User: What chemical problem does this site on a Nudix hydrolase domain-containing protein pose for a minibinder?

Target: MALFNVRVYGILLDSQKRILVSDEFIRGNYFTKFPGGGLEFGEGTRDCLKREFKEETNLDVTIGDHIYTTDFFQISAFNNVDQIISIYYFAYAAEPIPLATKTALFDFQPHQVADPKGESEVFRWIAWKDLKEESVSLPIDKVVVKMLKEGKIPIKVRSIH

Starting binder: MLYDKLTPRQKDMADRILAAMIRGDASEVQALQQELKEQGEDIAAVNAAVLEMNREYQERRRR

Co-folded model of the target and the binder:
Amino acid sequence: MALFNVRVYGILLDSQKRILVSDEFIRGNYFTKFPGGGLEFGEGTRDCLKREFKEETNLDVTIGDHIYTTDFFQISAFNNVDQIISIYYFAYAAEPIPLATKTALFDFQPHQVADPKGESEVFRWIAWKDLKEESVSLPIDKVVVKMLKEGKIPIKVRSIH
Amino acid sequence: MLYDKLTPRQKDMADRILAAMIRGDASEVQALQQELKEQGEDIAAVNAAVLEMNREYQERRRR
């Protein structure tokens, strides 16, 4: 039975105009994605994103403006049955942001990529000036990057209060 | 060096993946990894070599 699978992702900008990305090794391949995950029954999309950020980064984020919701048909690459809807918001965290990050693309330790059936994740900042479509792996994320860089979406940077 | 233990085909792929990593091209890294998988190459051996080389590259840049 085909189901809708709603995914919610966050564009977290810091006060230095850097965007947080997740570098992932998933079953033998590398992906750079925005933090986020699947909507669960019984929660709203903003609460979903707060939960996913807490789970993935241990950050307590504030969810900002909606950016984009996909308006074209997508099927899950994993099960070829479910229809995917992707929703993007800005997210903000209090500074200094207590998250360990890498500077180099896919900077994994050997054990993190030793198992081709495993999954591993590290986080990285990308300066706004360096962000481009090839900085991310999935077609949906490239659409969002293009929208952000074209200046059609207001960008707000939060500082520590 | 783990690189030295790779076959010539694996070395070619490792060089291309490393170059993409250095220039921040996550999309090309993904495409090359998929190519490795489809060719039936030892992904773990290539990945380990690439990670070793990338770490050495990053270390040299800080000097």

Model: The site mixes aromatic side chains with charged groups and backbone, so a binder must cover greasy surface without stranding polar atoms. All structures and binding effects here are computed estimates, not measurements.

User: Binder L51, in helix 3, rests against target F108 and V113. Would L51K bind better or worse than the starting design?

Model: Far worse, by prediction. No reliable pose emerges. In this setting, lysine probably cannot make up for leucine's hydrophobic contact.

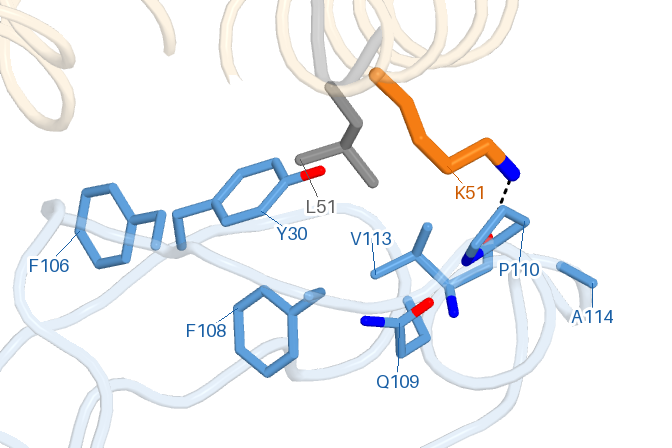
L51K near target F108 and V113, with the old side chain gray, the new one orange and target residues blue. Here and below, any dashes link polar atoms that lie close in one sampled model; the discussion ignores those that don't recur across predictions.

User: Binder N47, also in helix 3, touches target Y30. Is N47D enhancing, neutral or detrimental?

Model: Strongly detrimental in the model, with no dependable placement. A negative charge may be costly to bury against that ring.

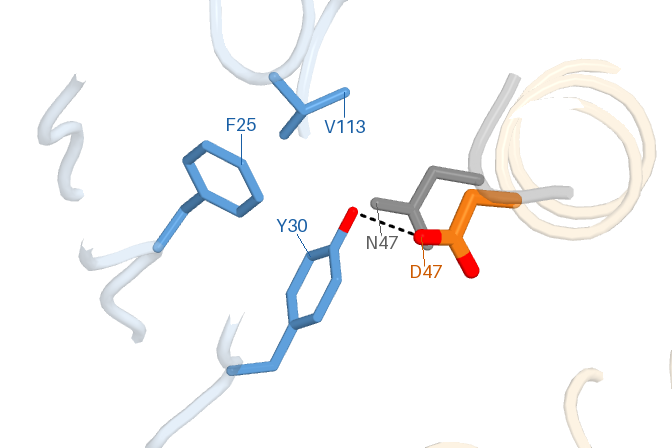
N47D with target F25, Y30 and V113.

User: Binder V29, in helix 2, meets target Y30 and F106, while binder N54 grazes target L105. Is V29Y with N54M going to bind worse?

Model: Yes, far worse is the prediction. The pose is uncertain, and neither substitution can be blamed individually.

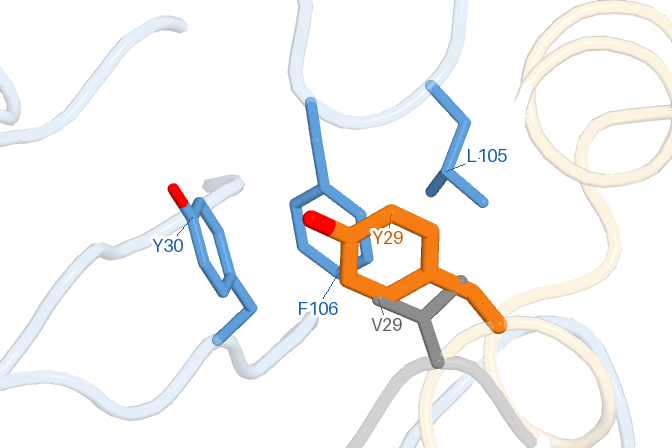
V29Y with target Y30, L105 and F106.

User: Binder M13, in helix 1, has no steady target contact. Would M13L bind better or worse?

Model: Worse, as modelled. Leucine makes no steady contact either, yet binder M21 loses target Y30 and binder Q33 loses target N29. The effect may travel through the binder's own packing.

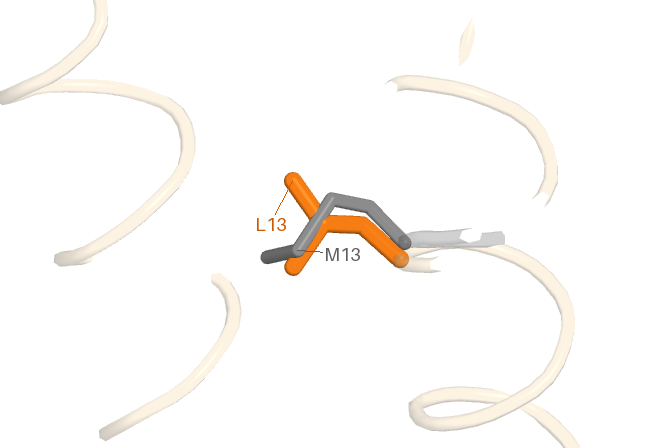
M13L, with no target residue close enough to draw.

User: Binder Q33, in helix 2, lies against target N29 and Y30. How would you classify Q33R?

Model: As highly detrimental to predicted affinity. No convincing complex forms, perhaps because a long, charged side chain suits this neutral patch poorly.

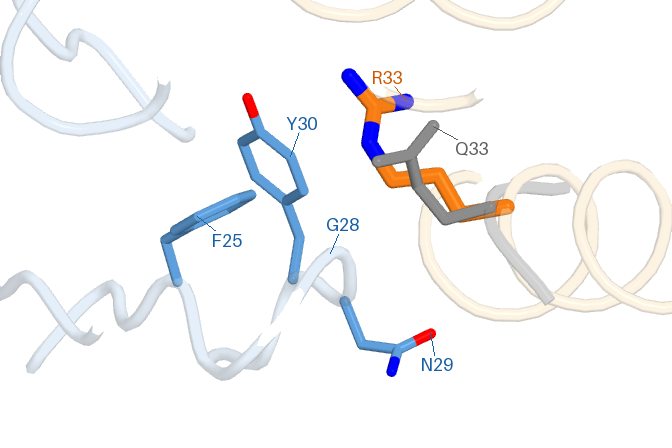
Q33R with target G28, N29 and Y30.

User: Binder M21, in helix 1, contacts target Y30 and F106. Will M21N bind worse?

Model: Yes, much worse in the model, which cannot place it reliably. A short, polar amide probably cannot replace methionine's greasy reach.

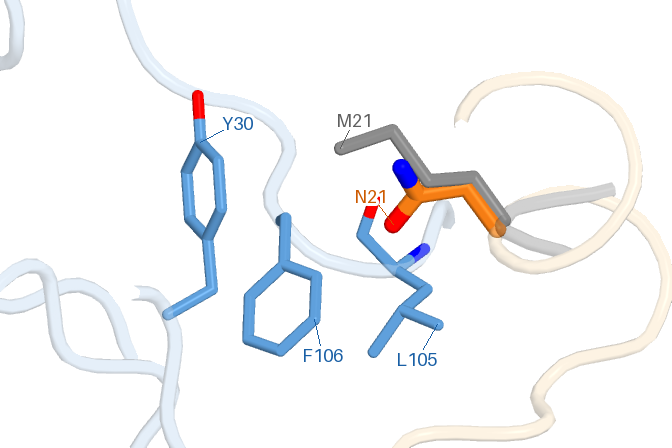
M21N laid onto the earlier design's pose, with target Y30, L105 and F106.

User: Binder V29 touches target Y30 and F106, and binder N47 touches target Y30. Would V29Y with N47H bind better or worse?

Model: Better, by prediction, making this candidate the current lead. The pose shifts: binder Y29 spans target Y30, L105 and F106, and binder H47 reaches target V113. Binder M21 trades target Y30 and F106 for A104 and a backbone hydrogen bond with L105. Binder Q30 leaves target F31 and bonds to the backbone of target Y30. The rings plausibly cover more hydrophobic surface, but V29Y also appeared in a losing pair, so neither earns sole credit.

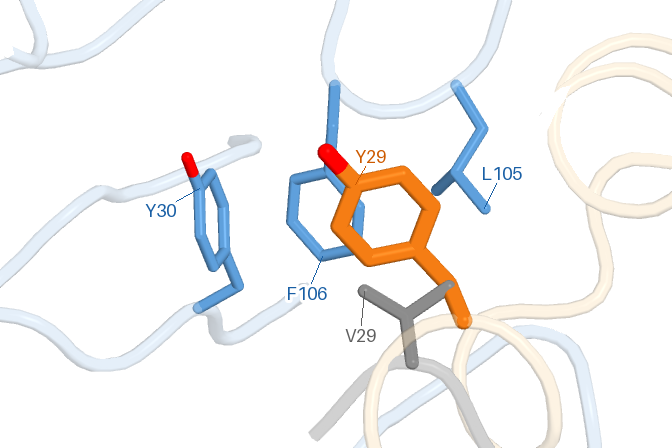
V29Y with target Y30, L105 and F106.

User: Binder A20 skims target L105. Binder S27, in helix 2, pairs backbones with target E134 and hydrogen-bonds to target K142. Is A20F with S27F enhancing, neutral or detrimental?

Model: Severely detrimental, the model suggests, with no trustworthy pose. Either ring could crowd the interface, and phenylalanine lacks serine's hydroxyl.

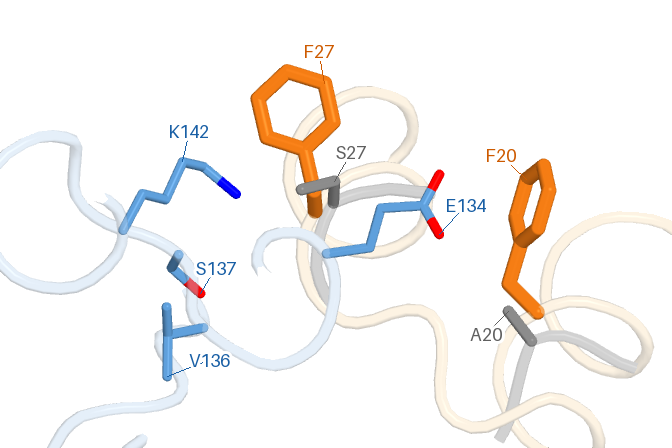
S27F, from the candidate also carrying A20F, with target E134, V136, S137 and K142.

User: Binder S27 holds target E134 and K142, and binder Q30 bonds to target Y30's backbone. Is S27Y with Q30L going to bind worse?

Model: Yes, it is expected to be far worse, and its placement is unresolved. Tyrosine may be too large and leucine's side chain cannot hydrogen-bond, but their effects are inseparable here.

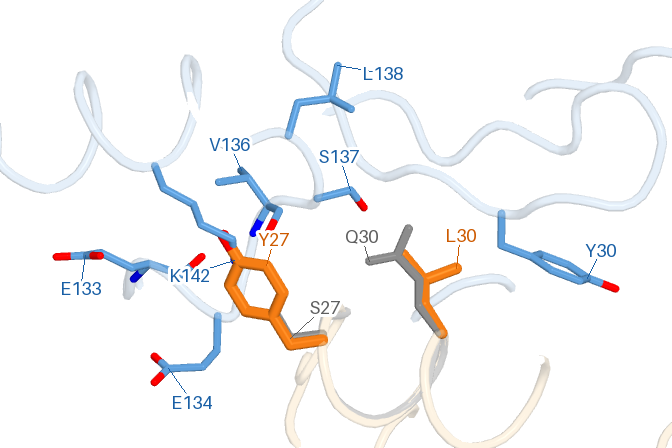
S27Y and Q30L laid onto the earlier design's pose, with target Y30, E134 and K142.

User: Binder Q33 now touches target Y30, and binder L51 touches target F108, Q109 and P110. Would Q33F with L51K bind better or worse than the current lead?

Model: Better, as computed, and both carry forward. Binder F33 lies against target Y30, and binder K51 forms a salt bridge with target D107. Binder R23, A26 and S27 gain contacts with target K132, S135 and V136, respectively, though binder M21 loses its contacts with target A104 and L105, and binder A26 also leaves L105. Since L51K alone hurt the starting design, lysine probably needs the shifted pose, F33 or both.

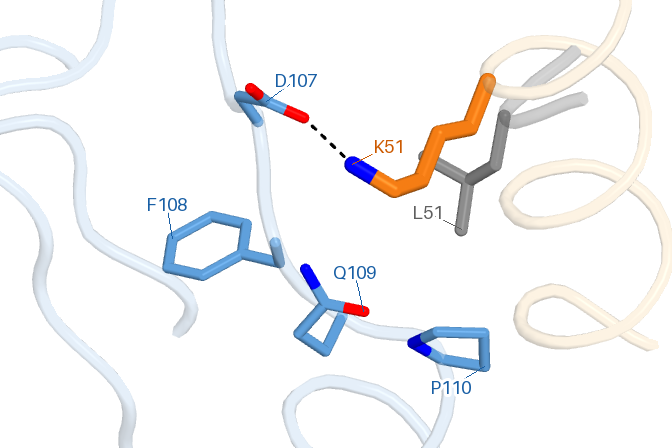
L51K with target D107, F108, Q109 and P110.

User: Binder F33 sits on target Y30, and binder K51 pairs with target D107. How would you classify F33V with K51L?

Model: As strongly detrimental in the prediction, without a credible pose. Removing the aromatic ring, the salt bridge or both could be responsible.

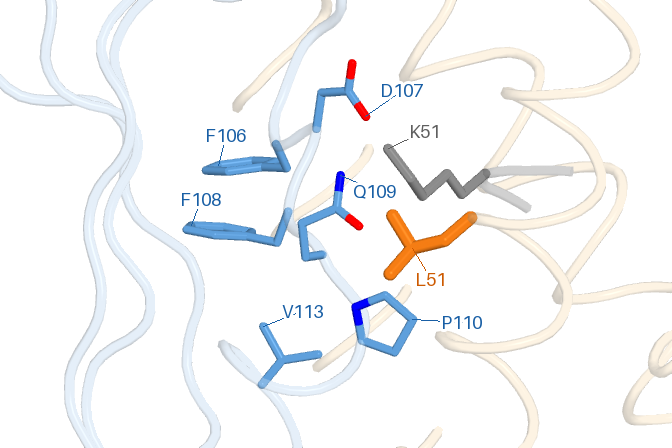
K51L with target D107, F108 and P110.

User: Binder Q30 touches target Y30 and F31 and bonds to the former's backbone. Will Q30H bind worse?

Model: Yes, far worse by prediction. Histidine keeps the backbone bond and touches target F31 and S137, but binder H47 loses its hydrogen bonds to target Y30 and the backbone of target F108. The stiffer ring may disturb how the binder sits.

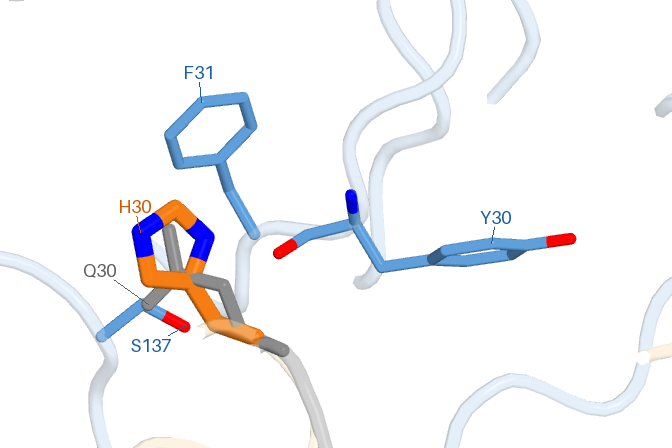
Q30H with target Y30, F31 and S137.

User: Binder A20 only brushes target L105, and binder F33 covers target Y30. Would A20I with F33L bind better or worse?

Model: Much worse, as modelled, with no settled pose. Target Y30 may prefer an aromatic partner, though extra bulk at binder position 20 could also explain it.

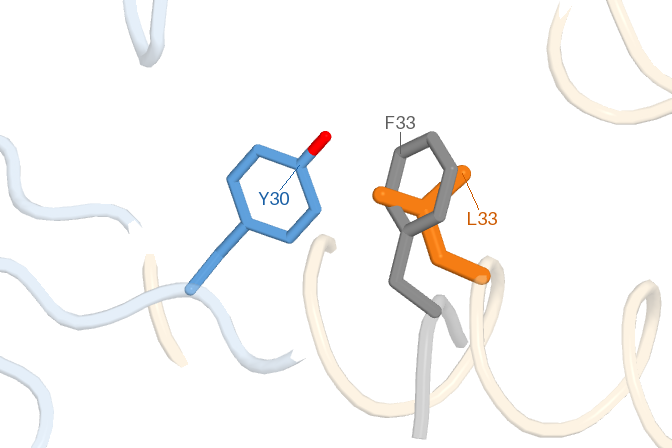
F33L with target Y30.

User: Binder A48, in helix 3, makes no steady target contact. Is A48V enhancing, neutral or detrimental?

Model: Enhancing in the model, so this becomes the current lead. Valine reaches target P110, binder A44 gains target V113, and binder K51 gains target F108. The modest hydrophobic addition probably fills a gap and seats the helix more closely.

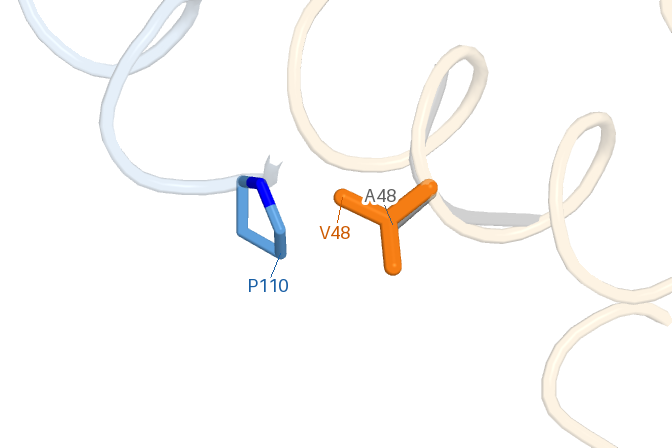
A48V with target P110.

User: Binder S27 hydrogen-bonds to target K142 and the backbones of target E134 and V136. Is S27I going to bind worse?

Model: Yes, far worse is expected. Isoleucine touches target S137 and K142, but those bonds disappear. Binder Q30 and Q34 gain bonds to target N29, while binder A26, K37 and A44 lose contacts. This spot seems to need a small, polar side chain.

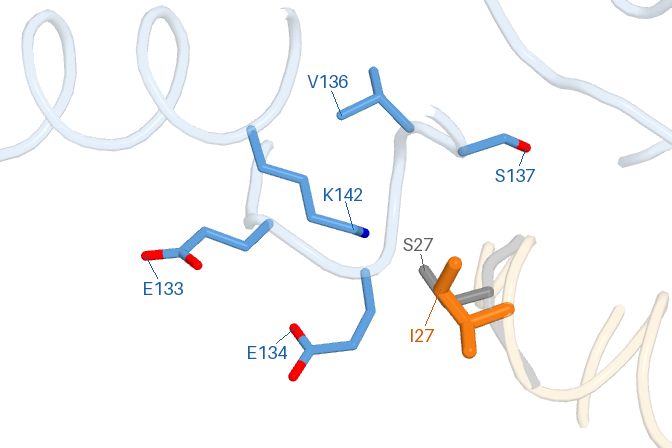
S27I with target E134, V136, S137 and K142.

User: Binder D25, in the loop before helix 2, lies against target E134. Would D25N bind better or worse?

Model: Far worse, by prediction, with no reliable docking. The contacts do not explain this, since removing a charge beside glutamate looks harmless. Aspartate might help shape the binder's loop.

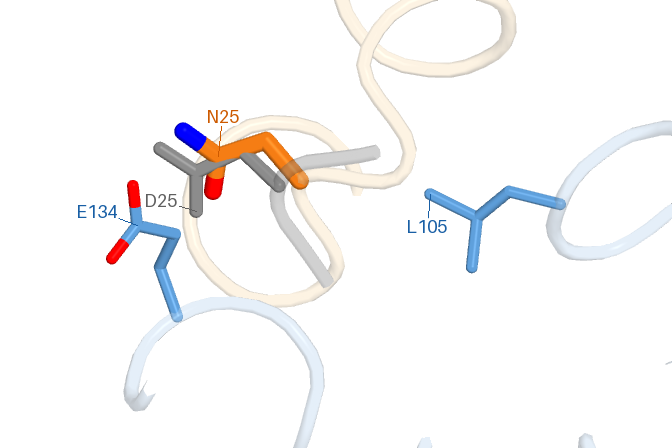
D25N with target L105 and E134.

User: With binder D25 against target E134, and binder Q30 against target Y30 and F31, how would you classify D25N with Q30H?

Model: As strongly detrimental to modelled affinity. Binder N25 still touches target E134, and binder H30 keeps the backbone bond to target Y30 while touching target F31 and S137. Binder A26 gains target T32, but binder R23 and S27 lose their bonds to target K132 and V136. Each substitution also hurt alone, and together they appear to loosen this polar edge.

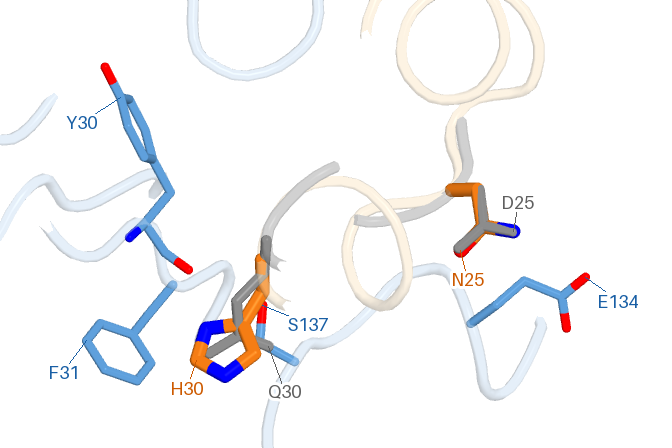
Q30H and D25N with target Y30, F31, E134 and S137.

User: Which design comes out best overall?

Model: The candidate carrying V29Y, Q33F, N47H, A48V and L51K. It is predicted to bind far better than the starting design, with a confidently modelled interface.

Final binder: MLYDKLTPRQKDMADRILAAMIRGDASEYQALFQELKEQGEDIAAVHVAVKEMNREYQERRRR

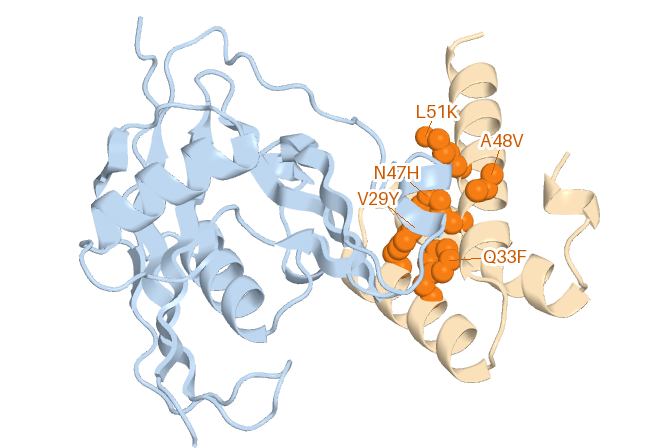
The final complex, with the target pale blue, the binder pale orange and side chains that differ from the start as orange spheres.

User: What does this target want from a binder?

Model: The predictions favor rings around target Y30, supplied by binder Y29, F33 and H47, with Y29 also covering target L105 and F106. They favor hydrophobic methionine at binder position 21, valine at 48 against target P110 and, in this pose, lysine at 51 beside target D107. Much of this arrived in paired substitutions, so individual contributions remain uncertain.

They also favor keeping the binder's polar residues: D25 beside target E134, small S27 bonding to target E134, V136 and K142, and flexible Q30 reaching target Y30's backbone. The things to avoid are bulk at binder position 27, histidine at 30, asparagine at 21 or 25 and, judging from the starting design, leucine at 13, arginine at 33 and aspartate at 47. Enlarging binder A20 or shrinking binder F33 also looks risky, though both were tried only alongside other substitutions.